Side-chain substitutions in a minibinder against a Mesorhizobium N-acetyltransferase

The target was an N-acetyltransferase from Mesorhizobium.

Target sequence: MFSIAWGTVPEINEGIAEFVGARIEGGYRGFGEHMSMAVLDGERLVAGLVFHNYSPETGVIEFSAASSSERWLTRPVLWAMFDYAFNQAKCQMVLMRVSELNRTWNGRGIRRILRAYGFKETRIDDLRGRGIAEMVYTLTDEAWASNGFHRQHAKEARIAA

Starting binder sequence: MTFVFDTPEEEKKDREMAEIILKNAENAPPEMFINLDDSGKSFPEEYLTPEELEELRRQRAAR

Backbone model:
């Protein structure tokens, strides 16, 4: 059984960010001002998501995430993270950065999942250093609203509001 | 975003943080700690083939 915990207490917020930062390339530098969310499987912390680089002037926020579970991205978890960005923070775009050297299952699983969810992929050569590309993923509020994975959930949320 | 299979040392640290979160949850507002119905498939399970899922599990076991 999965649970979501928001980092509203500073120690927990920082602990979730540390979970994520230890697992992503360059994350040891920290995220600056951030909010975080954890996913627990019973008594085990299996995923973290950090919301950072928030720019209210442009309506952009960055996600950084890490997990030790291939199953954490359920409908409620995905809803919670994007609801935070699009509905609560009123962003028009979510940004994610993924090193081309990301070594999940031949790189295929992560990048395929992001594209399937509706992210636009942009390759930026050498952005992570000479010879190493940054894969930049962007998702607009419009693309998220039309996402078939959440169509029924999003409709129910609008009715309940 | 990344998927990383934990080492035993990482699992220990993760359990310690989870204990802190769960203790805090005893007094947290209900919107800040949410138990989920996990009866549905995850997004990767809908879009990855059984072979891709099994390969991820094998990579985890090899660590």
């Amino acid at each position: 059984m999965f649970s979501i915990a928001w980092g509203t207490v500073p120690e927990i917020n920082e602990g979730i960010a540390e979970f994520v930062g230890a697992r992503i390339e360059g994350g040891y530098r920290g995220f600056g001002e951030h909010m975080s969310m954890a996913v627990l499987d019973g008594e085990r912390l299996v995923a973290g998501l950090v919301f950072h680089n928030y720019s209210p002037e442009t309506g952009v926020i960055e996600f950084s995430a890490a997990s030790s579970s291939e199953r954490w991205l359920t409908r409620p978890v995905l809803w919670a993270m994007f609801d935070y960005a699009f509905n609560q923070a009123k962003c028009q775009m979510v940004l994610m950065r993924v090193s081309e050297l990301n070594r999940t299952w031949n790189g295929r699983g992560i990048r395929r999942i992001l594209r399937a969810y509706g992210f636009k992929e942009t390759r930026i050569d050498d952005l992570r250093g000479r010879g190493i590309a940054e894969m930049v993923y962007t998702l607009t509020d419009e693309a998220w609203a039309s996402n078939g994975f959440h169509r029924q959930h999003a409709k129910e949320a609008r009715i309940a509001a | 975003m990344t998927f990383v299979f934990d080492t035993p040392e990482e699992e220990k640290k993760d359990r310690e943080m989870a204990e802190i979160i769960l203790k805090n949850a005893e007094n947290a507002p209900p919107e800040m700690f949410i138990n989920l119905d996990d009866s549905g498939k995850s997004f990767p399970e809908e879009y990855l083939t059984p072979e891709e899922l099994e390969e991820l599990r094998r990579q985890r076991a090899a660590r």

Every structure described here, and every gain, loss or lack of change, was estimated by computation rather than measured.

Trial 1 put serine in place of the binder's Asp14, and predicted binding was greatly improved. In the first helix, the aspartate had rested against the target's Phe19 and Leu45 and formed a salt bridge with its Arg23. Serine kept the Leu45 contact and added hydrogen bonding to that residue's backbone, while binder Glu11 and Arg15 came against target Arg44. The smaller side chain probably let the helix settle closer. This variant became the running best.

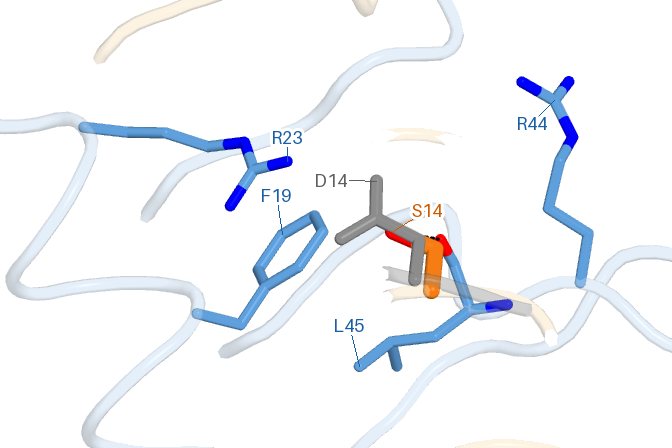
Serine (orange) in place of Asp14 (gray), with target Phe19, Arg23, Arg44 and Leu45 in blue. Only one of the repeated predictions is pictured each time, with dashes for its possible hydrogen bonds; the description keeps to bonds found in a majority of the models.

In trial 2, valine in place of Thr2 left predicted binding essentially unchanged. Valine added a contact with target Ile24, but both residues paired the binder's first strand with target Ala65 and Ser67 through backbone hydrogen bonds, which may have mattered more. Threonine was retained.

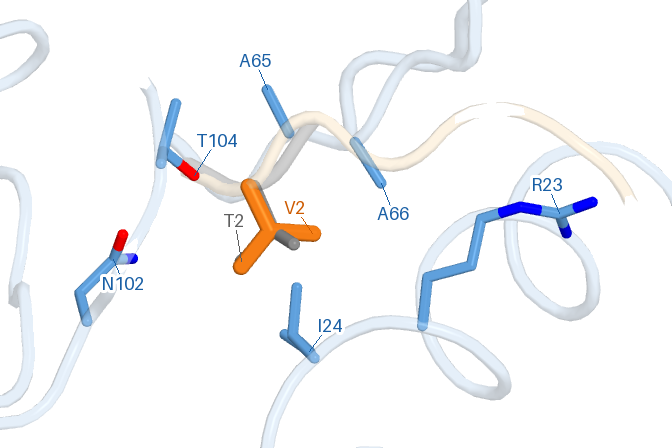
Valine in place of Thr2, near target Ile24, Ala65, Ala66 and Asn102.

With tyrosine in place of Arg15, the design in trial 3 was far less likely to bind, by the model. This first-helix arginine had lain against target Arg44 despite their like charges. The variant could not be placed reliably on the target, and the old contacts did not explain why.

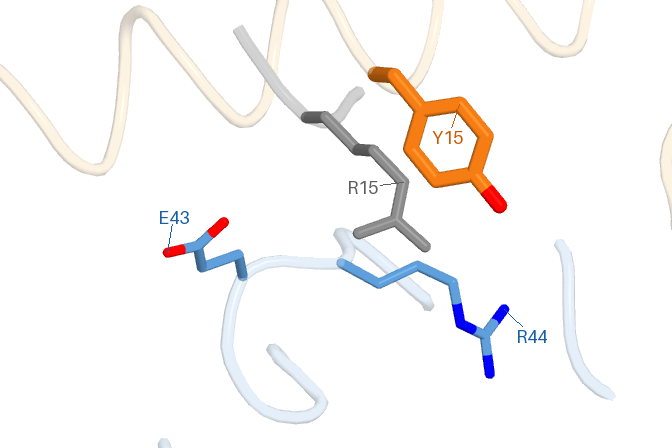
Tyrosine in place of Arg15, beside target Glu43 and Arg44.

Trial 4, aspartate in place of Glu31, made no appreciable difference to predicted binding. Both acidic side chains only grazed target Trp6 from a binder loop, so shortening presumably disturbed little. The running best stood.

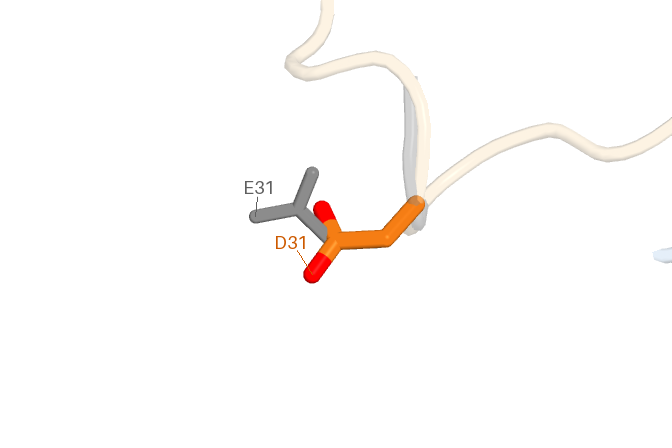
Aspartate in place of Glu31, with no target residue near enough to be drawn.

Tryptophan in place of Asp38 improved predicted binding in trial 5. The loop aspartate had touched the target's Met1 and Phe2, hydrogen bonding to the backbone of the latter. Tryptophan lay instead across target Thr74, Arg75 and Pro76, where its broad ring plausibly buried more surface. The substitution was carried forward with Ser14.

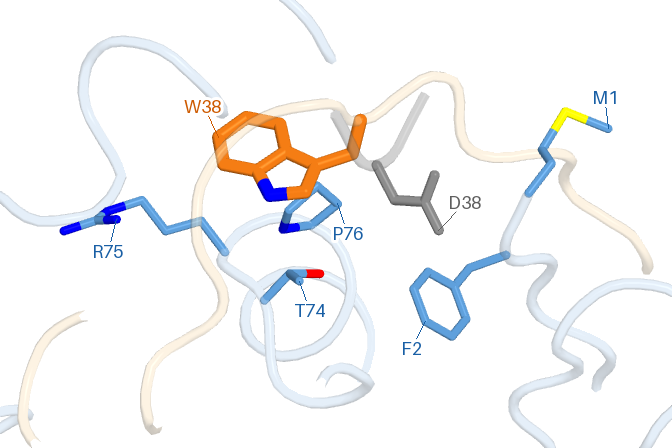
Tryptophan in place of Asp38, with target Met1, Phe2, Thr74, Arg75 and Pro76.

Trial 6 put isoleucine in place of Phe43, and predicted binding was sharply reduced. From the second helix, phenylalanine had reached a largely hydrophobic patch including target Leu78, Ile113, Tyr117 and Phe149, while its backbone hydrogen bonded to target Leu73. No dependable complex emerged with isoleucine, suggesting that hydrophobicity alone was insufficient here.

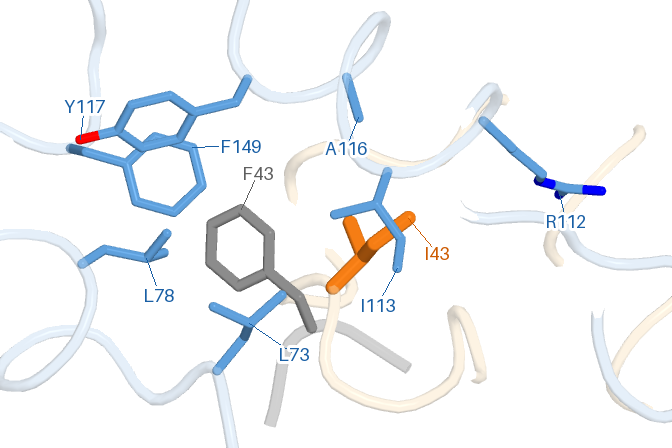
Isoleucine in place of Phe43, among target Leu73, Leu78, Ile113, Tyr117 and Phe149.

In trial 7, alanine in place of Arg60 made the design more likely to bind, by the model. The third-helix arginine had formed a salt bridge with target Glu70, whereas alanine scarcely reached target Thr104. The gain may have arisen elsewhere: although some contacts disappeared, binder Val4 met target Arg23, binder Tyr47 hydrogen bonded to target Arg75, and binder Leu48 met target Ile113. Ala60 joined the running best.

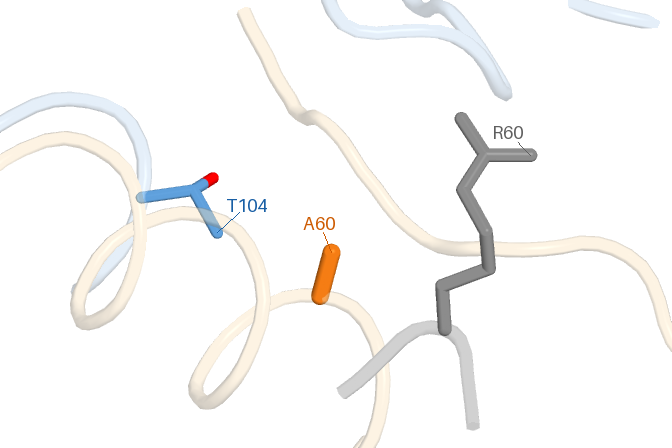
Alanine in place of Arg60 near target Thr104, with the old binder laid onto the new pose.

Isoleucine in place of Met32, in trial 8, greatly reduced predicted binding. The loop methionine had lain against target Trp6 and Thr8 and paired with the Trp6 backbone. The variant's position on the target was uncertain; perhaps a side chain branched at the beta carbon could not lie as the flexible methionine had.

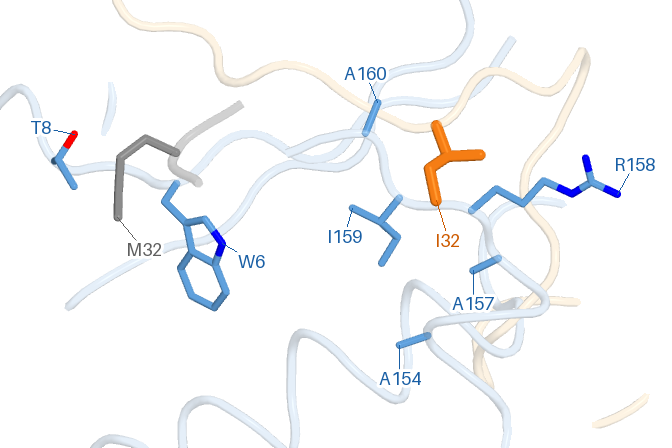
Isoleucine in place of Met32, overlaid on the earlier pose near target Trp6 and Thr8.

Trial 9 tested leucine in place of Met17, and predicted binding held about level. Both first-helix residues touched target Gly15 and Leu45, with leucine exchanging target Ile12 for Ile16. Either hydrophobic side chain apparently covered this surface adequately, and methionine stayed.

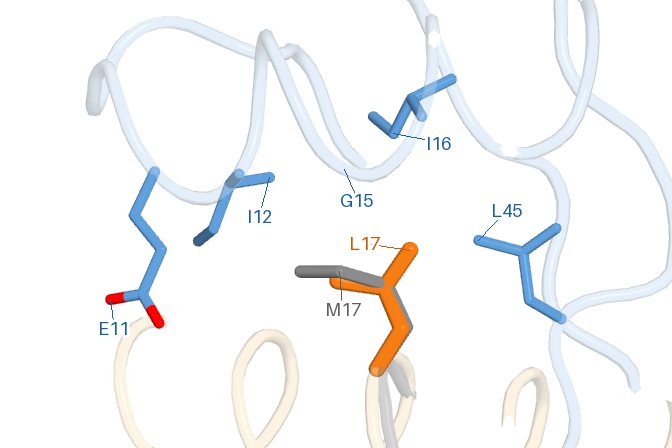
Leucine in place of Met17, facing target Ile12, Gly15, Ile16 and Leu45.

With tyrosine in place of Phe3 in trial 10, predicted binding was much reduced. The first-strand phenylalanine had fitted against target Ser68, Ser69, Glu70 and Thr104. Tyrosine yielded no trustworthy arrangement, possibly because its added hydroxyl lacked room or a hydrogen-bonding partner.

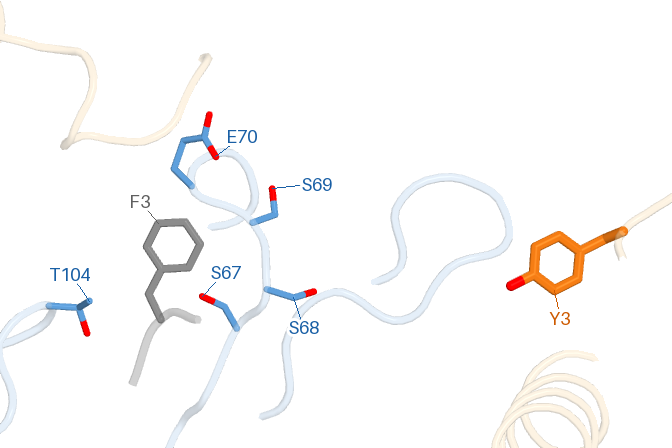
Tyrosine in place of Phe3, superimposed on the earlier pose beside target Ser68, Ser69, Glu70 and Thr104.

Trial 11 put tryptophan in place of Ser14, leaving the design far less likely to bind, by the model. Serine had hydrogen bonded to the backbone of target Leu45, but the tryptophan variant had no convincing placement. As serine had also outperformed aspartate, this position seemed to need a small residue.

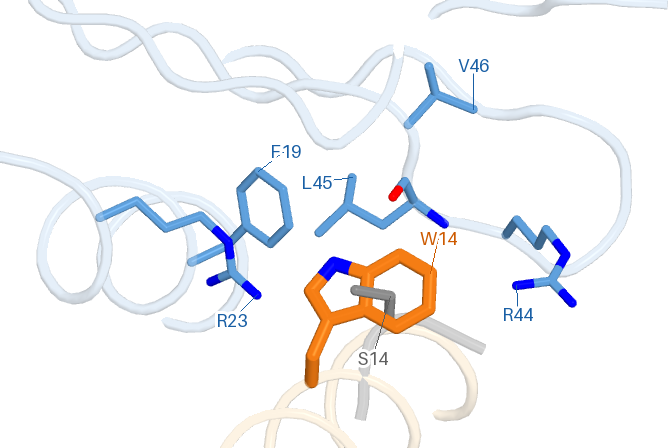
Tryptophan in place of Ser14, with target Phe19, Arg23, Arg44, Leu45 and Val46.

In trial 12, tryptophan in place of Thr49 strongly reduced predicted binding, and no reliable complex was obtained. The loop threonine had only brushed target Arg112, so its contacts did not account for the loss. Threonine often caps the start of a helix, and the substitution may have unsettled the binder's own third helix.

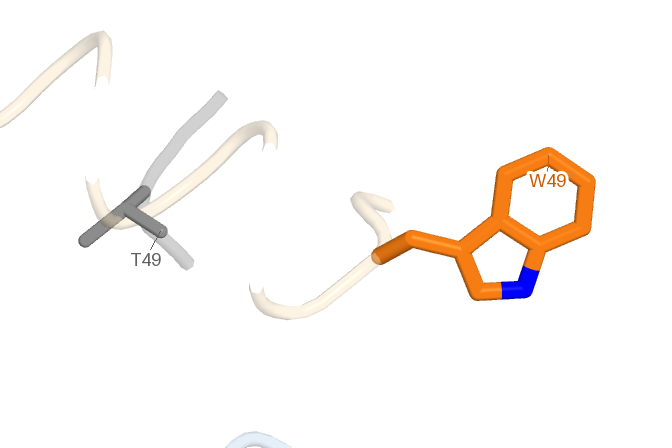
Tryptophan in place of Thr49, laid onto the earlier pose, with no target residue close enough to show.

Lysine in place of Glu52 made binding far less likely, by the model, in trial 13. The third-helix glutamate had formed a salt bridge with target Arg112. Reversing the charge probably turned attraction into repulsion, although the variant's placement was too uncertain to confirm this.

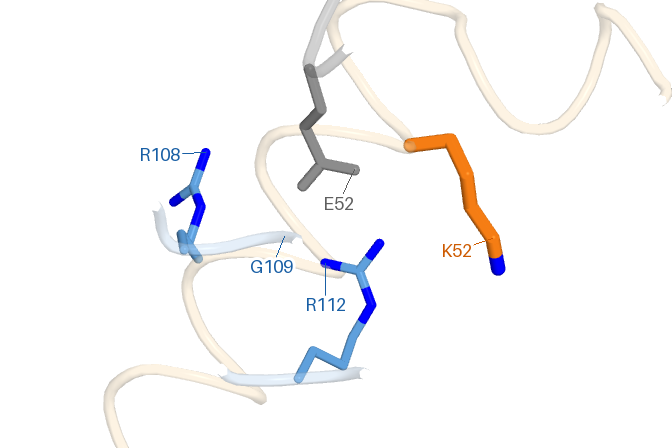
Lysine in place of Glu52, overlaid on the earlier pose near target Arg108, Gly109 and Arg112.

Trial 14, lysine in place of Arg57, left predicted binding about the same. Lysine still touched target Glu70 from the third helix but lacked arginine's salt bridge to it, which suggested that this bridge contributed little. Arginine was kept.

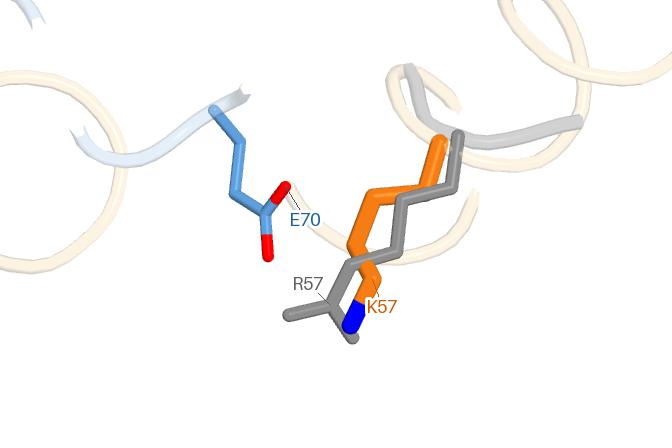
Lysine in place of Arg57, beside target Glu70.

Trial 15 repeated isoleucine in place of Phe43, now with Ala60 present, and predicted binding was again greatly reduced. Phenylalanine had still nestled against target Leu78, Ile113, Tyr117 and Phe149, and isoleucine once more gave no credible complex.

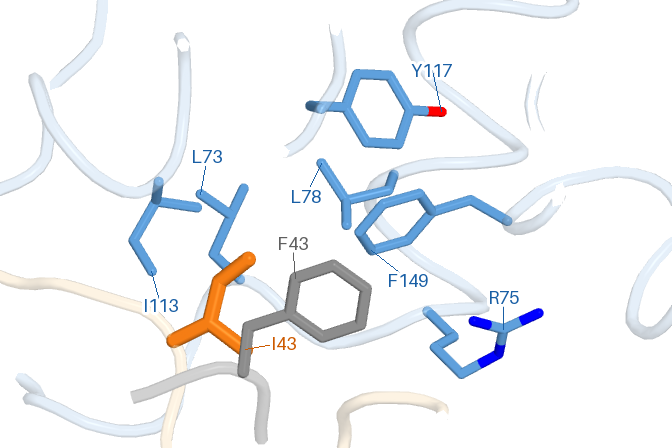
Isoleucine in place of Phe43, with target Arg75, Leu78, Ile113, Tyr117 and Phe149.

In trial 16, leucine in place of Phe43 was about neutral for predicted binding. Leucine preserved the backbone bond to target Leu73 and contact with target Leu78, Ile113 and Phe149, trading the target's Arg75 and Tyr117 for Thr74. An aromatic ring therefore seemed dispensable, and isoleucine's difficulty more likely lay in its beta branching, which may have suited neither helix nor pocket. The running best kept phenylalanine.

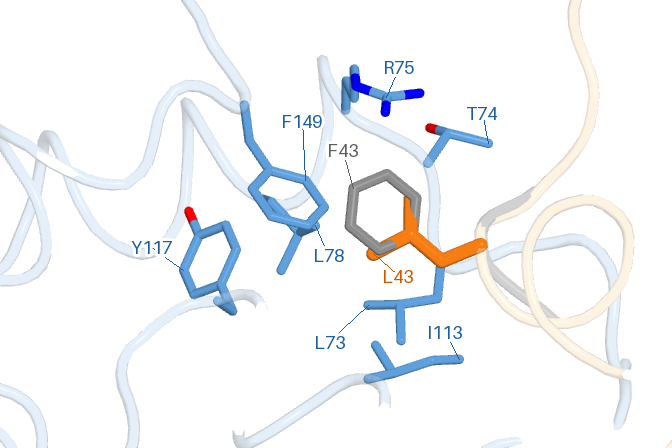
Leucine in place of Phe43, among target Leu73, Thr74, Leu78, Ile113 and Phe149.

Trial 17 put tyrosine in place of Asn35, and predicted binding was steeply reduced. The second-strand asparagine had hydrogen bonded to target Ser3. The variant could not be positioned with any certainty; its bulky ring may have broken that bond and crowded the paired strands.

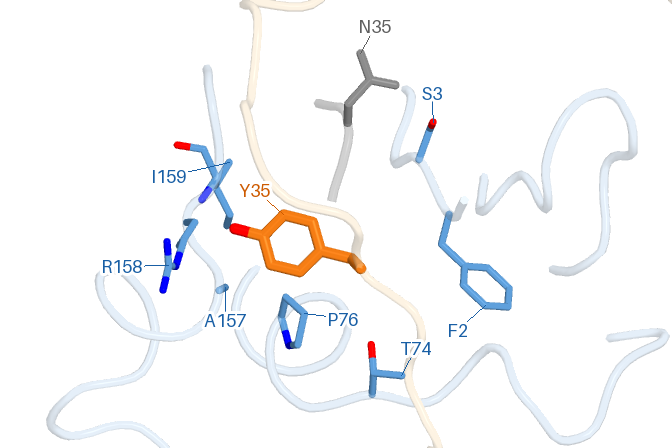
Tyrosine in place of Asn35, superimposed on the earlier pose near target Phe2, Ser3, Thr74 and Pro76.

The best design overall came from trial 7. It carried Ser14, Trp38 and Ala60 and was far more likely to bind than the starting design, by the model.

Final binder sequence: MTFVFDTPEEEKKSREMAEIILKNAENAPPEMFINLDWSGKSFPEEYLTPEELEELRRQAAAR

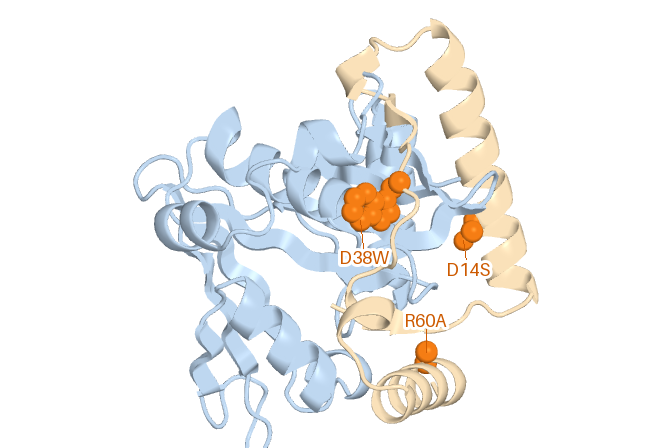
The final complex, with the target pale blue, the binder pale orange, and binder Ser14, Trp38 and Ala60 as orange spheres.

Taken together, the predictions favored a binder held by backbone pairing, with its Thr2 and Val4 along target Ala65 to Ser67, and its Met32, Ile34 and Leu36 along target Trp6, Ile4 and Phe2. Around that framework, they favored a small residue at binder position 14 beside target Leu45, tryptophan at 38 over target Thr74 to Pro76, and phenylalanine or leucine at 43 against the hydrophobic patch. Alanine was preferred to arginine at 60, and conservative substitutions at 2, 17, 31 and 57 were tolerated without benefit.

The predictions also favored keeping the binder's Phe3, Arg15, Met32, Asn35, Thr49 and Glu52, although each was compared with only one alternative. The choices to avoid were beta-branched isoleucine at 32 or 43, tyrosine at 3, 15 or 35, tryptophan at 14 or 49, and a positive charge at 52 facing the target's Arg112.